# Nanobody swaps against an Acinetobacter Xre-like antitoxin protein

Target sequence: MNTSSEQTLNNKTILAKAFFNASEQLNLSQTQLAVILGISEPAINKLRSECQIDPLSQQGERALSVIRLFKSLYDLSGGDRDWIQQFLKTKNQVTRGIPLKQIETAHGLVTVLQFVESSIQR

Starting nanobody (VHH, 118 residues): QWQLVESGGGLVQAGGSLRLSCTASGFTFSRTIMGWYRQTAGNEREWVAFIFPEGNEIYADSVKGRFTISRDNAKNTVYLQMNSLKPEDTAVYYCATLRALRRPPGSWGQGTPVTVSS

Here is the predicted structure of the unmutated complex.
């Protein structure tokens, strides 16, 4: 049975694994990950090697949003990576920008996430 | 039961144009993400273009800039305008909802064959 401290450490590892998997599936570069999380590229490498992201941190909230975005796009596309890439690269008149660029800010990430999640509910 | 009827396919010379149509019934068309797929002999179906209920469009790289998807919700119809056609566009074209590849038969139409000759 996990203790509270073991569950917290386990949750940080689960978040890190899910984030880096989502990031790879979305084909996000090291530079893009750094901008999205609001940290340096060396700090991205550290998060990757330690496999720990605190869910209660600002980085963790952004990581969760990226994971939700990937899961929603995967569900919407049936797992088609090219479809997901075309969605991200195409100017979206509803979100009023290119989603791949918009997710580089906290506001833009929420905007894109809300659009994709609303599309799944149909 | 859902019903999808594709039309507008045919034989065309390279560089030519065709406009495909798909009329839908049996579901709430105006709220559904609609798309076009195509299939060549011996290959799995592949997506070509999708249009969201709000009008946003996405395209496969192979057709971007040449094909235009549109919809008329009043007529429950989705269109594919295909310009600058190439021999590699030769396929049977299917209208379908998003995720049709992961759903049972019945979400696919019969398709409309397109042949692009050199």
């Amino acid at each position: 049975m996990n203790t509270s401290s073991e569950q917290t450490l386990n949750n940080k590892t689960i978040l890190a694994k899910a984030f880096f998997n989502a990031s790879e599936q979305l084909n996000l570069s090291q530079t893009q990950l750094a901008v999205i999380l609001g940290i340096s590229e060396p700090a991205i490498n550290k998060l990757r090697s330690e496999c720990q992201i605190d869910p209660l941190s600002q980085q963790g909230e952004r990581a969760l949003s990226v994971i939700r975005l990937f899961k929603s796009l995967y569900d919407l596309s049936g797992g088609d990576r090219d479809w997901i890439q075309q969605f991200l690269k195409t100017k979206n008149q509803v979100t009023r920008g290119i989603p791949l660029k918009q997710i580089e800010t906290a506001h833009g990430l929420v905007t894109v996430l809300q659009f994709v999640e609303s599309s799944i509910q149909r | 039961q859902w019903q999808l009827v594709e039309s507008g396919g045919g034989l065309v010379q390279a560089g030519g144009s065709l406009r495909l149509s798909c009329t839908a019934s049996g579901f709430t068309f105006s709220r559904t993400i609609m798309g076009w797929y195509r299939q060549t002999a011996g290959n799995e179906r592949e997506w070509v273009a999708f249009i969201f209920p709000e009008g946003n469009e996405i395209y496969a790289d192979s057709v971007k800039g040449r094909f235009t998807i549109s919809r008329d919700n009043a007529k429950n119809t989705v269109y594919l305008q295909m310009n600058s056609l190439k021999p590699e566009d030769t396929a049977v074209y299917y209208c379908a909802t998003l995720r049709a590849l992961r759903r049972p038969p019945g979400s696919w139409g019969q398709g409309t064959p397109v042949t692009v000759s050199s």

The target is an antitoxin Xre-like helix-turn-helix domain-containing protein from Acinetobacter, or possibly one domain of it. Its site has a hydrophobic centre on helices, formed by Leu76, Trp83, Phe87 and Phe115. Around this lie the acidic Asp75, Asp80 and Asp82, a loop from Thr90 to Val94, and the C-terminal Arg122.

In the starting design, the binder's CDR2 covers the hydrophobic centre and reaches that loop and Arg122. Its framework Trp47 sits by target Asp80 to Gln86, and its CDR3 meets target Asp75, Leu76 and Gly78. Numbering is sequential along each chain and follows no antibody scheme.

All structures and binding changes here are computational predictions, not experimental observations. Each candidate is made from, and compared with, the best design so far, called the parent.

## p.Asn56Arg

With p.Asn56Arg in CDR2, the candidate scores far below the starting design, which remains the parent. Binder Asn56 rests against target Asn92 and hydrogen-bonds to it and to the backbone of Gln93. The arginine variant cannot be placed reliably, so its contacts are unknown. A long, charged side chain plausibly fits badly where a small amide pairs closely with a loop.

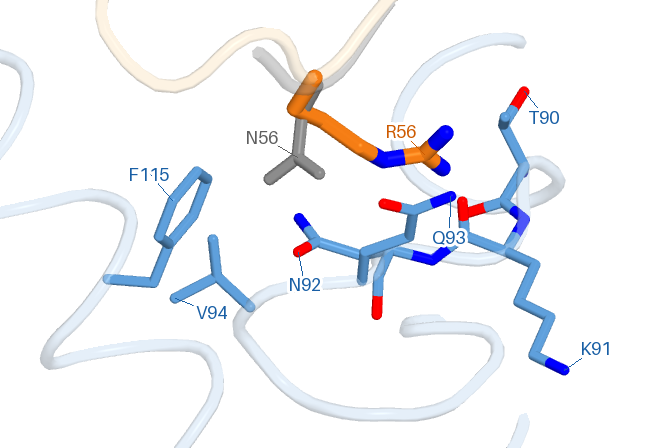
p.Asn56Arg laid onto the parent's pose near target Asn92 and Gln93, with the old side chain gray, the new one orange and target residues blue. Dashes in these pictures mark polar contacts in a single prediction; the text counts only contacts that most of the models share.

## p.Leu101Arg

The CDR3 swap p.Leu101Arg is predicted to make the nanobody bind more tightly, and it is carried forward. Leucine has no consistent partner on the target, whereas arginine forms a salt bridge with Asp80 in a target loop. The gain probably comes from giving an idle position a long, positive side chain that can engage the acidic edge of the site.

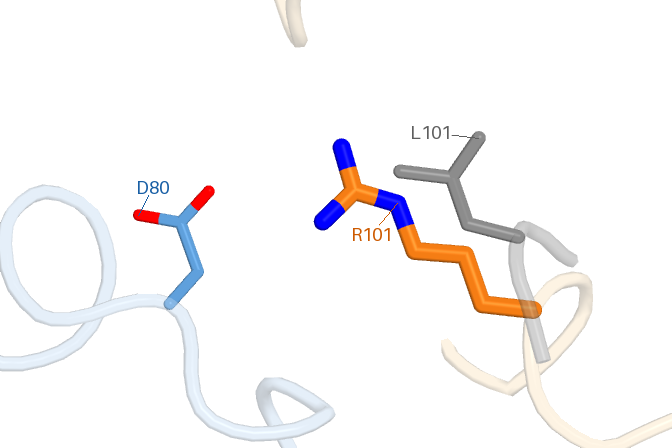
p.Leu101Arg with target Asp80.

## p.Ile58Val

Shortening a CDR2 side chain with p.Ile58Val gives a candidate that scores below the parent and is dropped. Binder Ile58 lies against target Trp83 and Phe87. Valine keeps both and also meets Gln86, so no missing partner explains the result. With one carbon fewer, it may fill the space beside the aromatic rings less well.

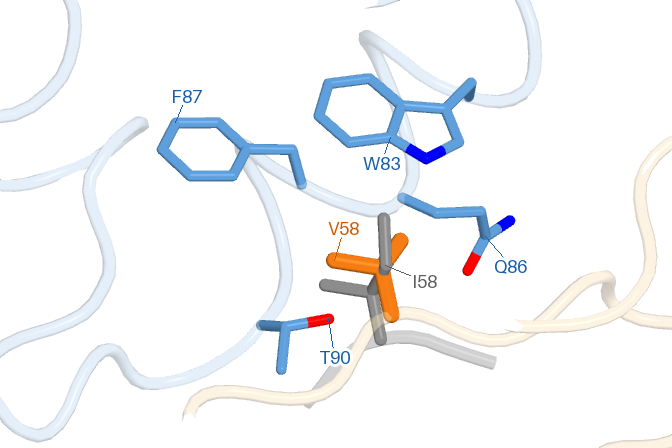
p.Ile58Val among target Trp83, Gln86, Phe87 and Thr90.

## p.Asn56Gln

The candidate with p.Asn56Gln scores about level with the parent, so asparagine stays. In this parent, binder Asn56 leans on target Asn92. Glutamine preserves that contact and hydrogen-bonds to the target backbone at Lys91 and Gln93. The loop appears to accept a slightly longer neutral amide, unlike arginine, although the new bonds bring no net benefit.

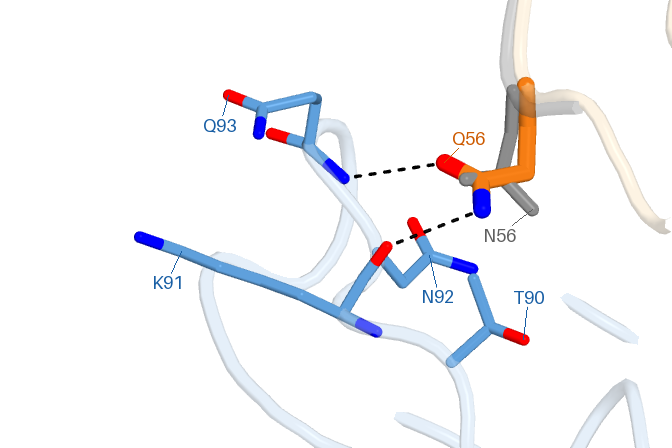
p.Asn56Gln beside target Thr90, Lys91, Asn92 and Gln93.

## p.Glu54Ser and p.Leu98Phe

Together, p.Glu54Ser in CDR2 and p.Leu98Phe in CDR3 leave predicted binding essentially unchanged, and neither is kept. Binder Glu54 touches target Val94 and forms a salt bridge with Arg122; serine instead uses its backbone to hydrogen-bond to target Gln93. Binder Leu98 contacts target Leu76 and Trp83, while phenylalanine retains only Leu76. Both swaps could be neutral, or their effects could cancel.

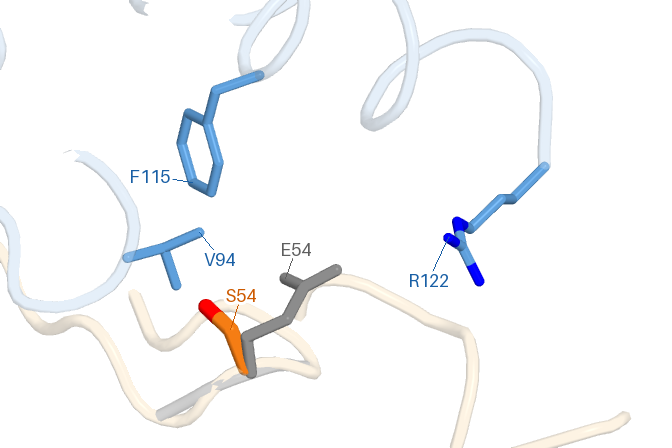
p.Glu54Ser with target Val94, Phe115 and Arg122.

## p.Ile58Met

Carrying p.Ile58Met, the nanobody is predicted to bind more weakly, and the parent stands. Methionine adds target Gln86 to isoleucine's partners, Trp83 and Phe87. Elsewhere, binder Arg101 gains contact with target Ser77, including a hydrogen bond to its backbone, while binder Asn56 loses its fit against target Asn92. A flexible, unbranched chain may seat this part of CDR2 less well.

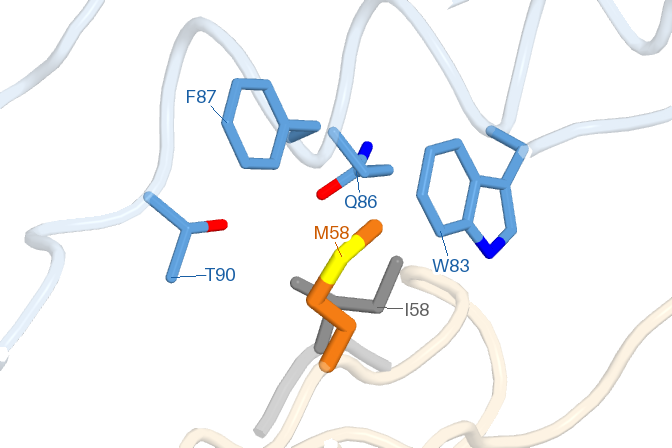
p.Ile58Met near target Trp83, Gln86, Phe87 and Thr90.

## p.Arg31Lys

In CDR1, p.Arg31Lys makes no clear difference to predicted binding and is not adopted. Binder Arg31 lies against target Arg122, which lysine only grazes. Both side chains are positive, so neither complements that residue's charge. The salt bridge from binder Arg101 to target Asp80 also disappears, suggesting that the benefit of Arg101 does not rest on that pairing alone.

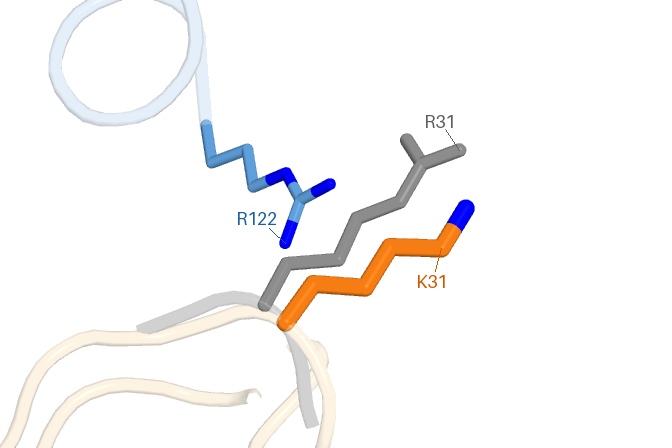
p.Arg31Lys next to target Arg122.

## p.Ile58Leu

The p.Ile58Leu candidate scores on a par with the parent, which keeps isoleucine. Leucine maintains the contacts with target Trp83 and Phe87 and extends to Thr90. Set beside valine and methionine, this suggests that the position prefers a branched hydrophobic side chain of isoleucine's size, wherever the branch falls.

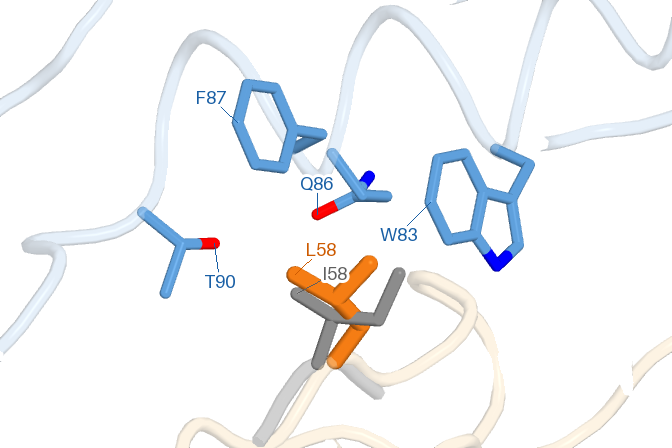
p.Ile58Leu with target Trp83, Gln86, Phe87 and Thr90.

## p.Arg99Lys

Predicted binding holds steady with p.Arg99Lys in CDR3, and the swap is left behind. Although binder Arg99 pairs with target Asp75 in the starting design, in this parent it merely brushes target Ile120. Lysine does the same and preserves the charge, so little changes at the interface.

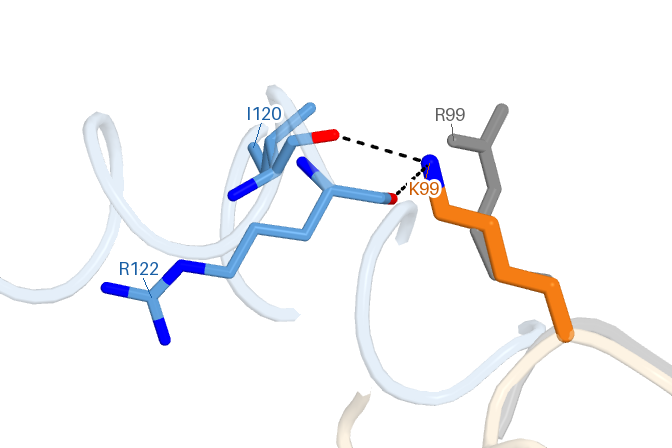
p.Arg99Lys near target Ile120 and Arg122.

## p.Phe52Tyr

Adding a hydroxyl in CDR2 through p.Phe52Tyr yields a candidate that scores far below the parent and is discarded. Binder Phe52 nestles among target Trp83, Phe87 and Phe115. No dependable arrangement of the complex emerges with tyrosine. One likely reason is that this aromatic cluster offers the hydroxyl too little room, or no partner to replace the water it would shed.

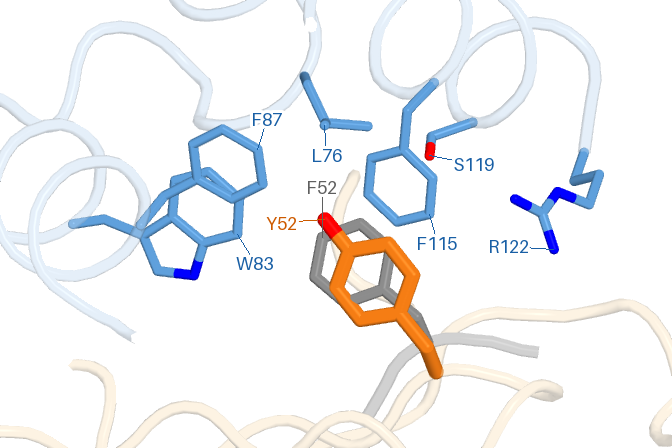
p.Phe52Tyr with target residues including Trp83, Phe87, Phe115 and Ser119.

## p.Phe52Glu

With p.Phe52Glu, the nanobody is predicted to bind much more weakly, so phenylalanine is retained. The swap removes the ring that meets target Trp83, Phe87 and Phe115, and the resulting complex is too uncertain to assign contacts. Burying a carboxylate among nonpolar rings is generally costly. Taken with tyrosine, the result points to a need for a nonpolar side chain here.

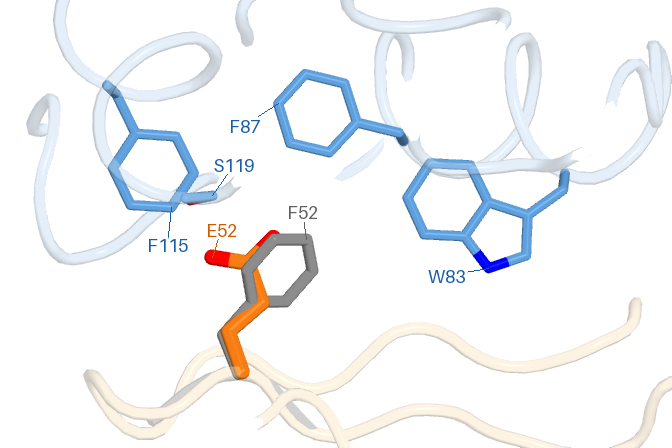
p.Phe52Glu laid onto the parent's pose, with target Trp83, Phe87, Phe115 and Ser119.

## p.Leu98Ile

The candidate bearing p.Leu98Ile in CDR3 scores above the parent and replaces it. Both isomers contact target Leu76 and Trp83, so the direct partners do not explain the gain. Next door, however, binder Arg99 acquires a hydrogen bond to the backbone of target Ile120. Isoleucine branches closer to the main chain and may favor a slightly better CDR3 shape.

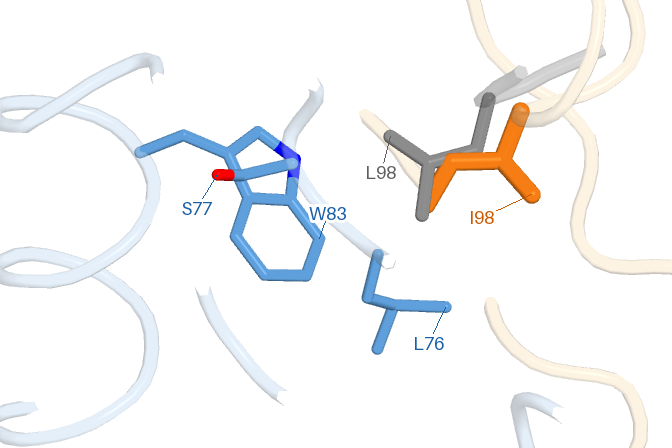
p.Leu98Ile beside target Leu76, Ser77 and Trp83.

## p.Asn56Gln and p.Ile58Met

Combining p.Asn56Gln and p.Ile58Met in CDR2 gives weaker predicted binding, and the pair is dropped. Binder Gln56 still meets target Asn92 and the Gln93 backbone, but trades the hydrogen bond to Asn92 for one to the Lys91 backbone. Binder Met58 contacts target Trp83, Gln86 and Phe87, where this parent's isoleucine contacts Trp83 and Thr90.

Binder Trp47 gains a hydrogen bond to target Asp82, but binder Ile98, Arg99 and Arg101 lose their respective links to target Trp83, Ile120 and Asp80. The single swaps make methionine the likelier cause, though they come from an earlier parent.

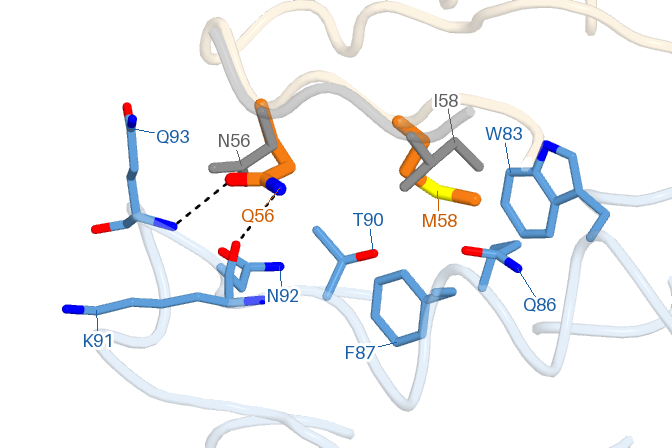
p.Asn56Gln and p.Ile58Met with target Trp83, Gln86, Phe87 and Thr90 to Gln93.

## p.Glu57Thr

The CDR2 swap p.Glu57Thr scores much like the parent and is not taken up. Glutamate and threonine each make only glancing contact with target Thr90. Although it sits between two engaged binder residues, this side chain seems to contribute little, which would explain why its charge can go.

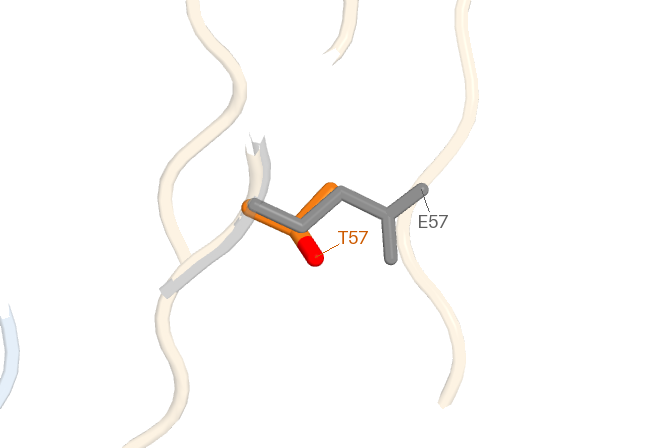
p.Glu57Thr, with no target residue close enough to draw.

## p.Arg31Asp and p.Glu57Ile

Pairing p.Arg31Asp in CDR1 with p.Glu57Ile in CDR2 leaves predicted binding about the same, and the parent is unchanged. Before and after, binder positions 31 and 57 hardly reach target Arg122 and Thr90, respectively. Binder Ile58 picks up target Gln86, while binder Pro53 loses Arg122. An acid could complement that arginine, but at position 31 it is apparently too remote.

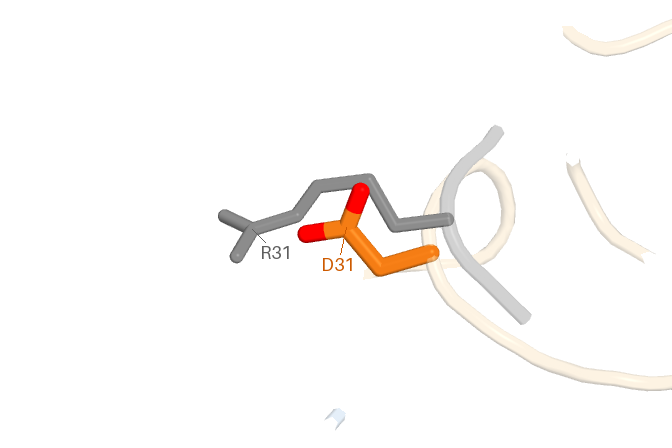
p.Arg31Asp, with no target residue within drawing range.

## p.Ile33Ala and p.Pro53Asp

With p.Ile33Ala in CDR1 and p.Pro53Asp in CDR2, the candidate is predicted to bind more tightly and becomes the parent. Binder Ile33 only skims target Leu76 and Ser119, and alanine has no lasting contact. Binder Pro53 rests against target Arg122, whereas aspartate forms a salt bridge with it. That charge pairing is an attractive explanation, but neither swap is tested alone.

The wider interface shifts too. Binder Trp47, Glu54 and Ile58 gain close contact with target Asp80, Phe115 and Gln86, respectively, while binder Ile98, Arg99 and Arg101 give up their links to target Trp83, Ile120 and Asp80.

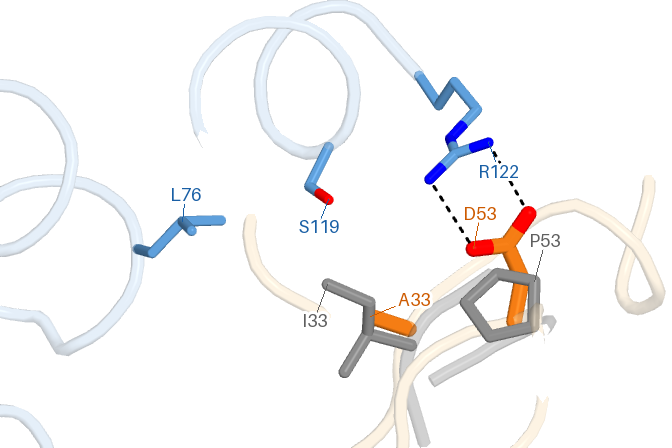
p.Pro53Asp and p.Ile33Ala with target Leu76, Ser119 and Arg122.

## p.Phe50Leu

The p.Phe50Leu candidate, altered in CDR2, scores below the parent and is set aside. Either side chain contacts target Trp83, but a broad aromatic ring probably matches the indole better than leucine does. Binder Glu54 also loses target Phe115, and binder Arg101 loses its hydrogen bonds to the target backbone at Asp75 and Leu76. New links from binder Arg99 to target Ile120 and binder Arg102 to target Asp75 evidently do not compensate.

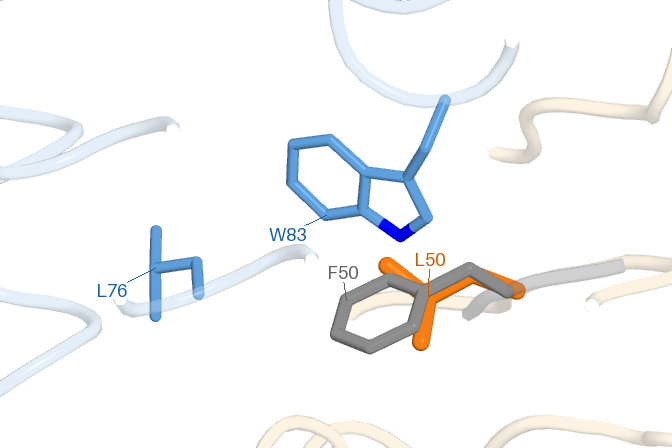
p.Phe50Leu near target Leu76 and Trp83.

## p.Phe52Gln and p.Arg101Ser

Given both p.Phe52Gln in CDR2 and p.Arg101Ser in CDR3, the nanobody is predicted to bind far more weakly, and neither swap is kept. Binder Phe52 contacts target Trp83, Phe87, Phe115 and Ser119; glutamine keeps Phe115 and hydrogen-bonds to Ser119 but loses the other rings. Binder Arg101 bonds to the target backbone at Asp75 and Leu76 and lies along Ser77 and Gly78, whereas serine scarcely reaches Asp75.

Binder Trp47 and Glu54 also lose contacts, and binder Asp61 approaches the like-charged target Asp82, although binder Phe50 gains target Leu76. The drop fits the other polar swaps at position 52, but the share owed to serine cannot be separated.

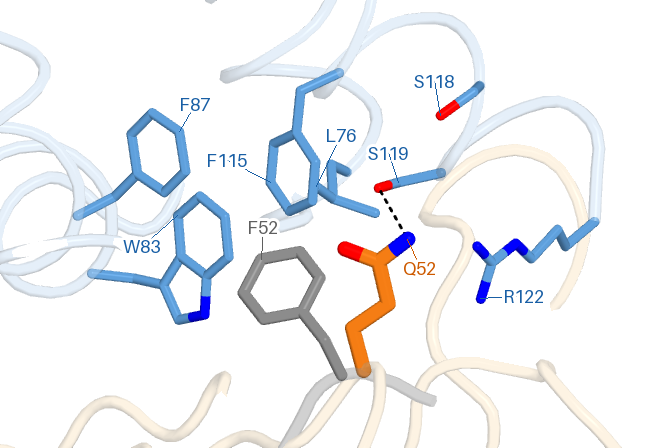
p.Phe52Gln with target residues including Trp83, Phe87, Phe115 and Ser119.

## The final design

The best design carries p.Ile33Ala, p.Pro53Asp, p.Leu98Ile and p.Leu101Arg. It is predicted to bind much more tightly than the starting nanobody, and its interface is modelled with confidence.

Final sequence: QWQLVESGGGLVQAGGSLRLSCTASGFTFSRTAMGWYRQTAGNEREWVAFIFDEGNEIYADSVKGRFTISRDNAKNTVYLQMNSLKPEDTAVYYCATIRARRRPPGSWGQGTPVTVSS

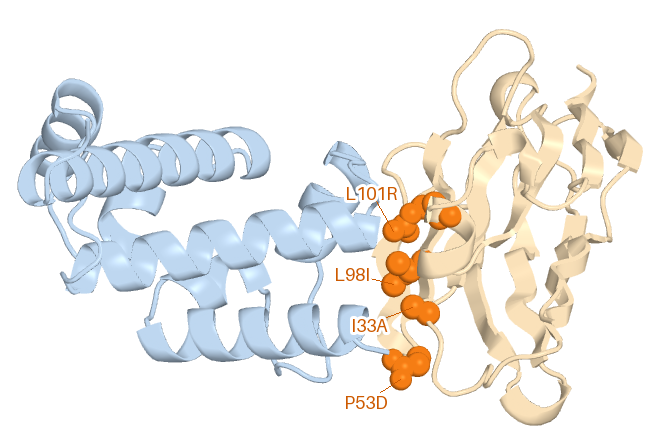
The whole final complex, with the target pale blue, the binder pale orange and side chains that differ from the start as orange spheres.

## What this target wants from a binder

The predictions favor a closely fitted nonpolar surface over target Trp83, Phe87 and Phe115. On the binder, that means phenylalanine at 50 and 52 and isoleucine or leucine at 58. Isoleucine is preferred to leucine at binder position 98, against target Leu76. Binder Trp47 also covers part of the site, though no swap tests it.

Around this centre, the predictions favor polar side chains that reach a partner. Binder position 56 suits a neutral amide beside target Asn92, and position 101 suits arginine near target Asp75 to Asp80. Binder Asp53, favored in combination with Ala33, joins Glu54 in pairing with target Arg122.

The binder swaps to avoid, on these predictions, are a polar or charged group at 52, arginine at 56, valine or methionine at 58, and leucine at 50. Those tried at the peripheral positions 31, 57 and 99 change little. Extra contacts alone are a poor guide, since side-chain shape and chemistry appear to matter more to predicted binding.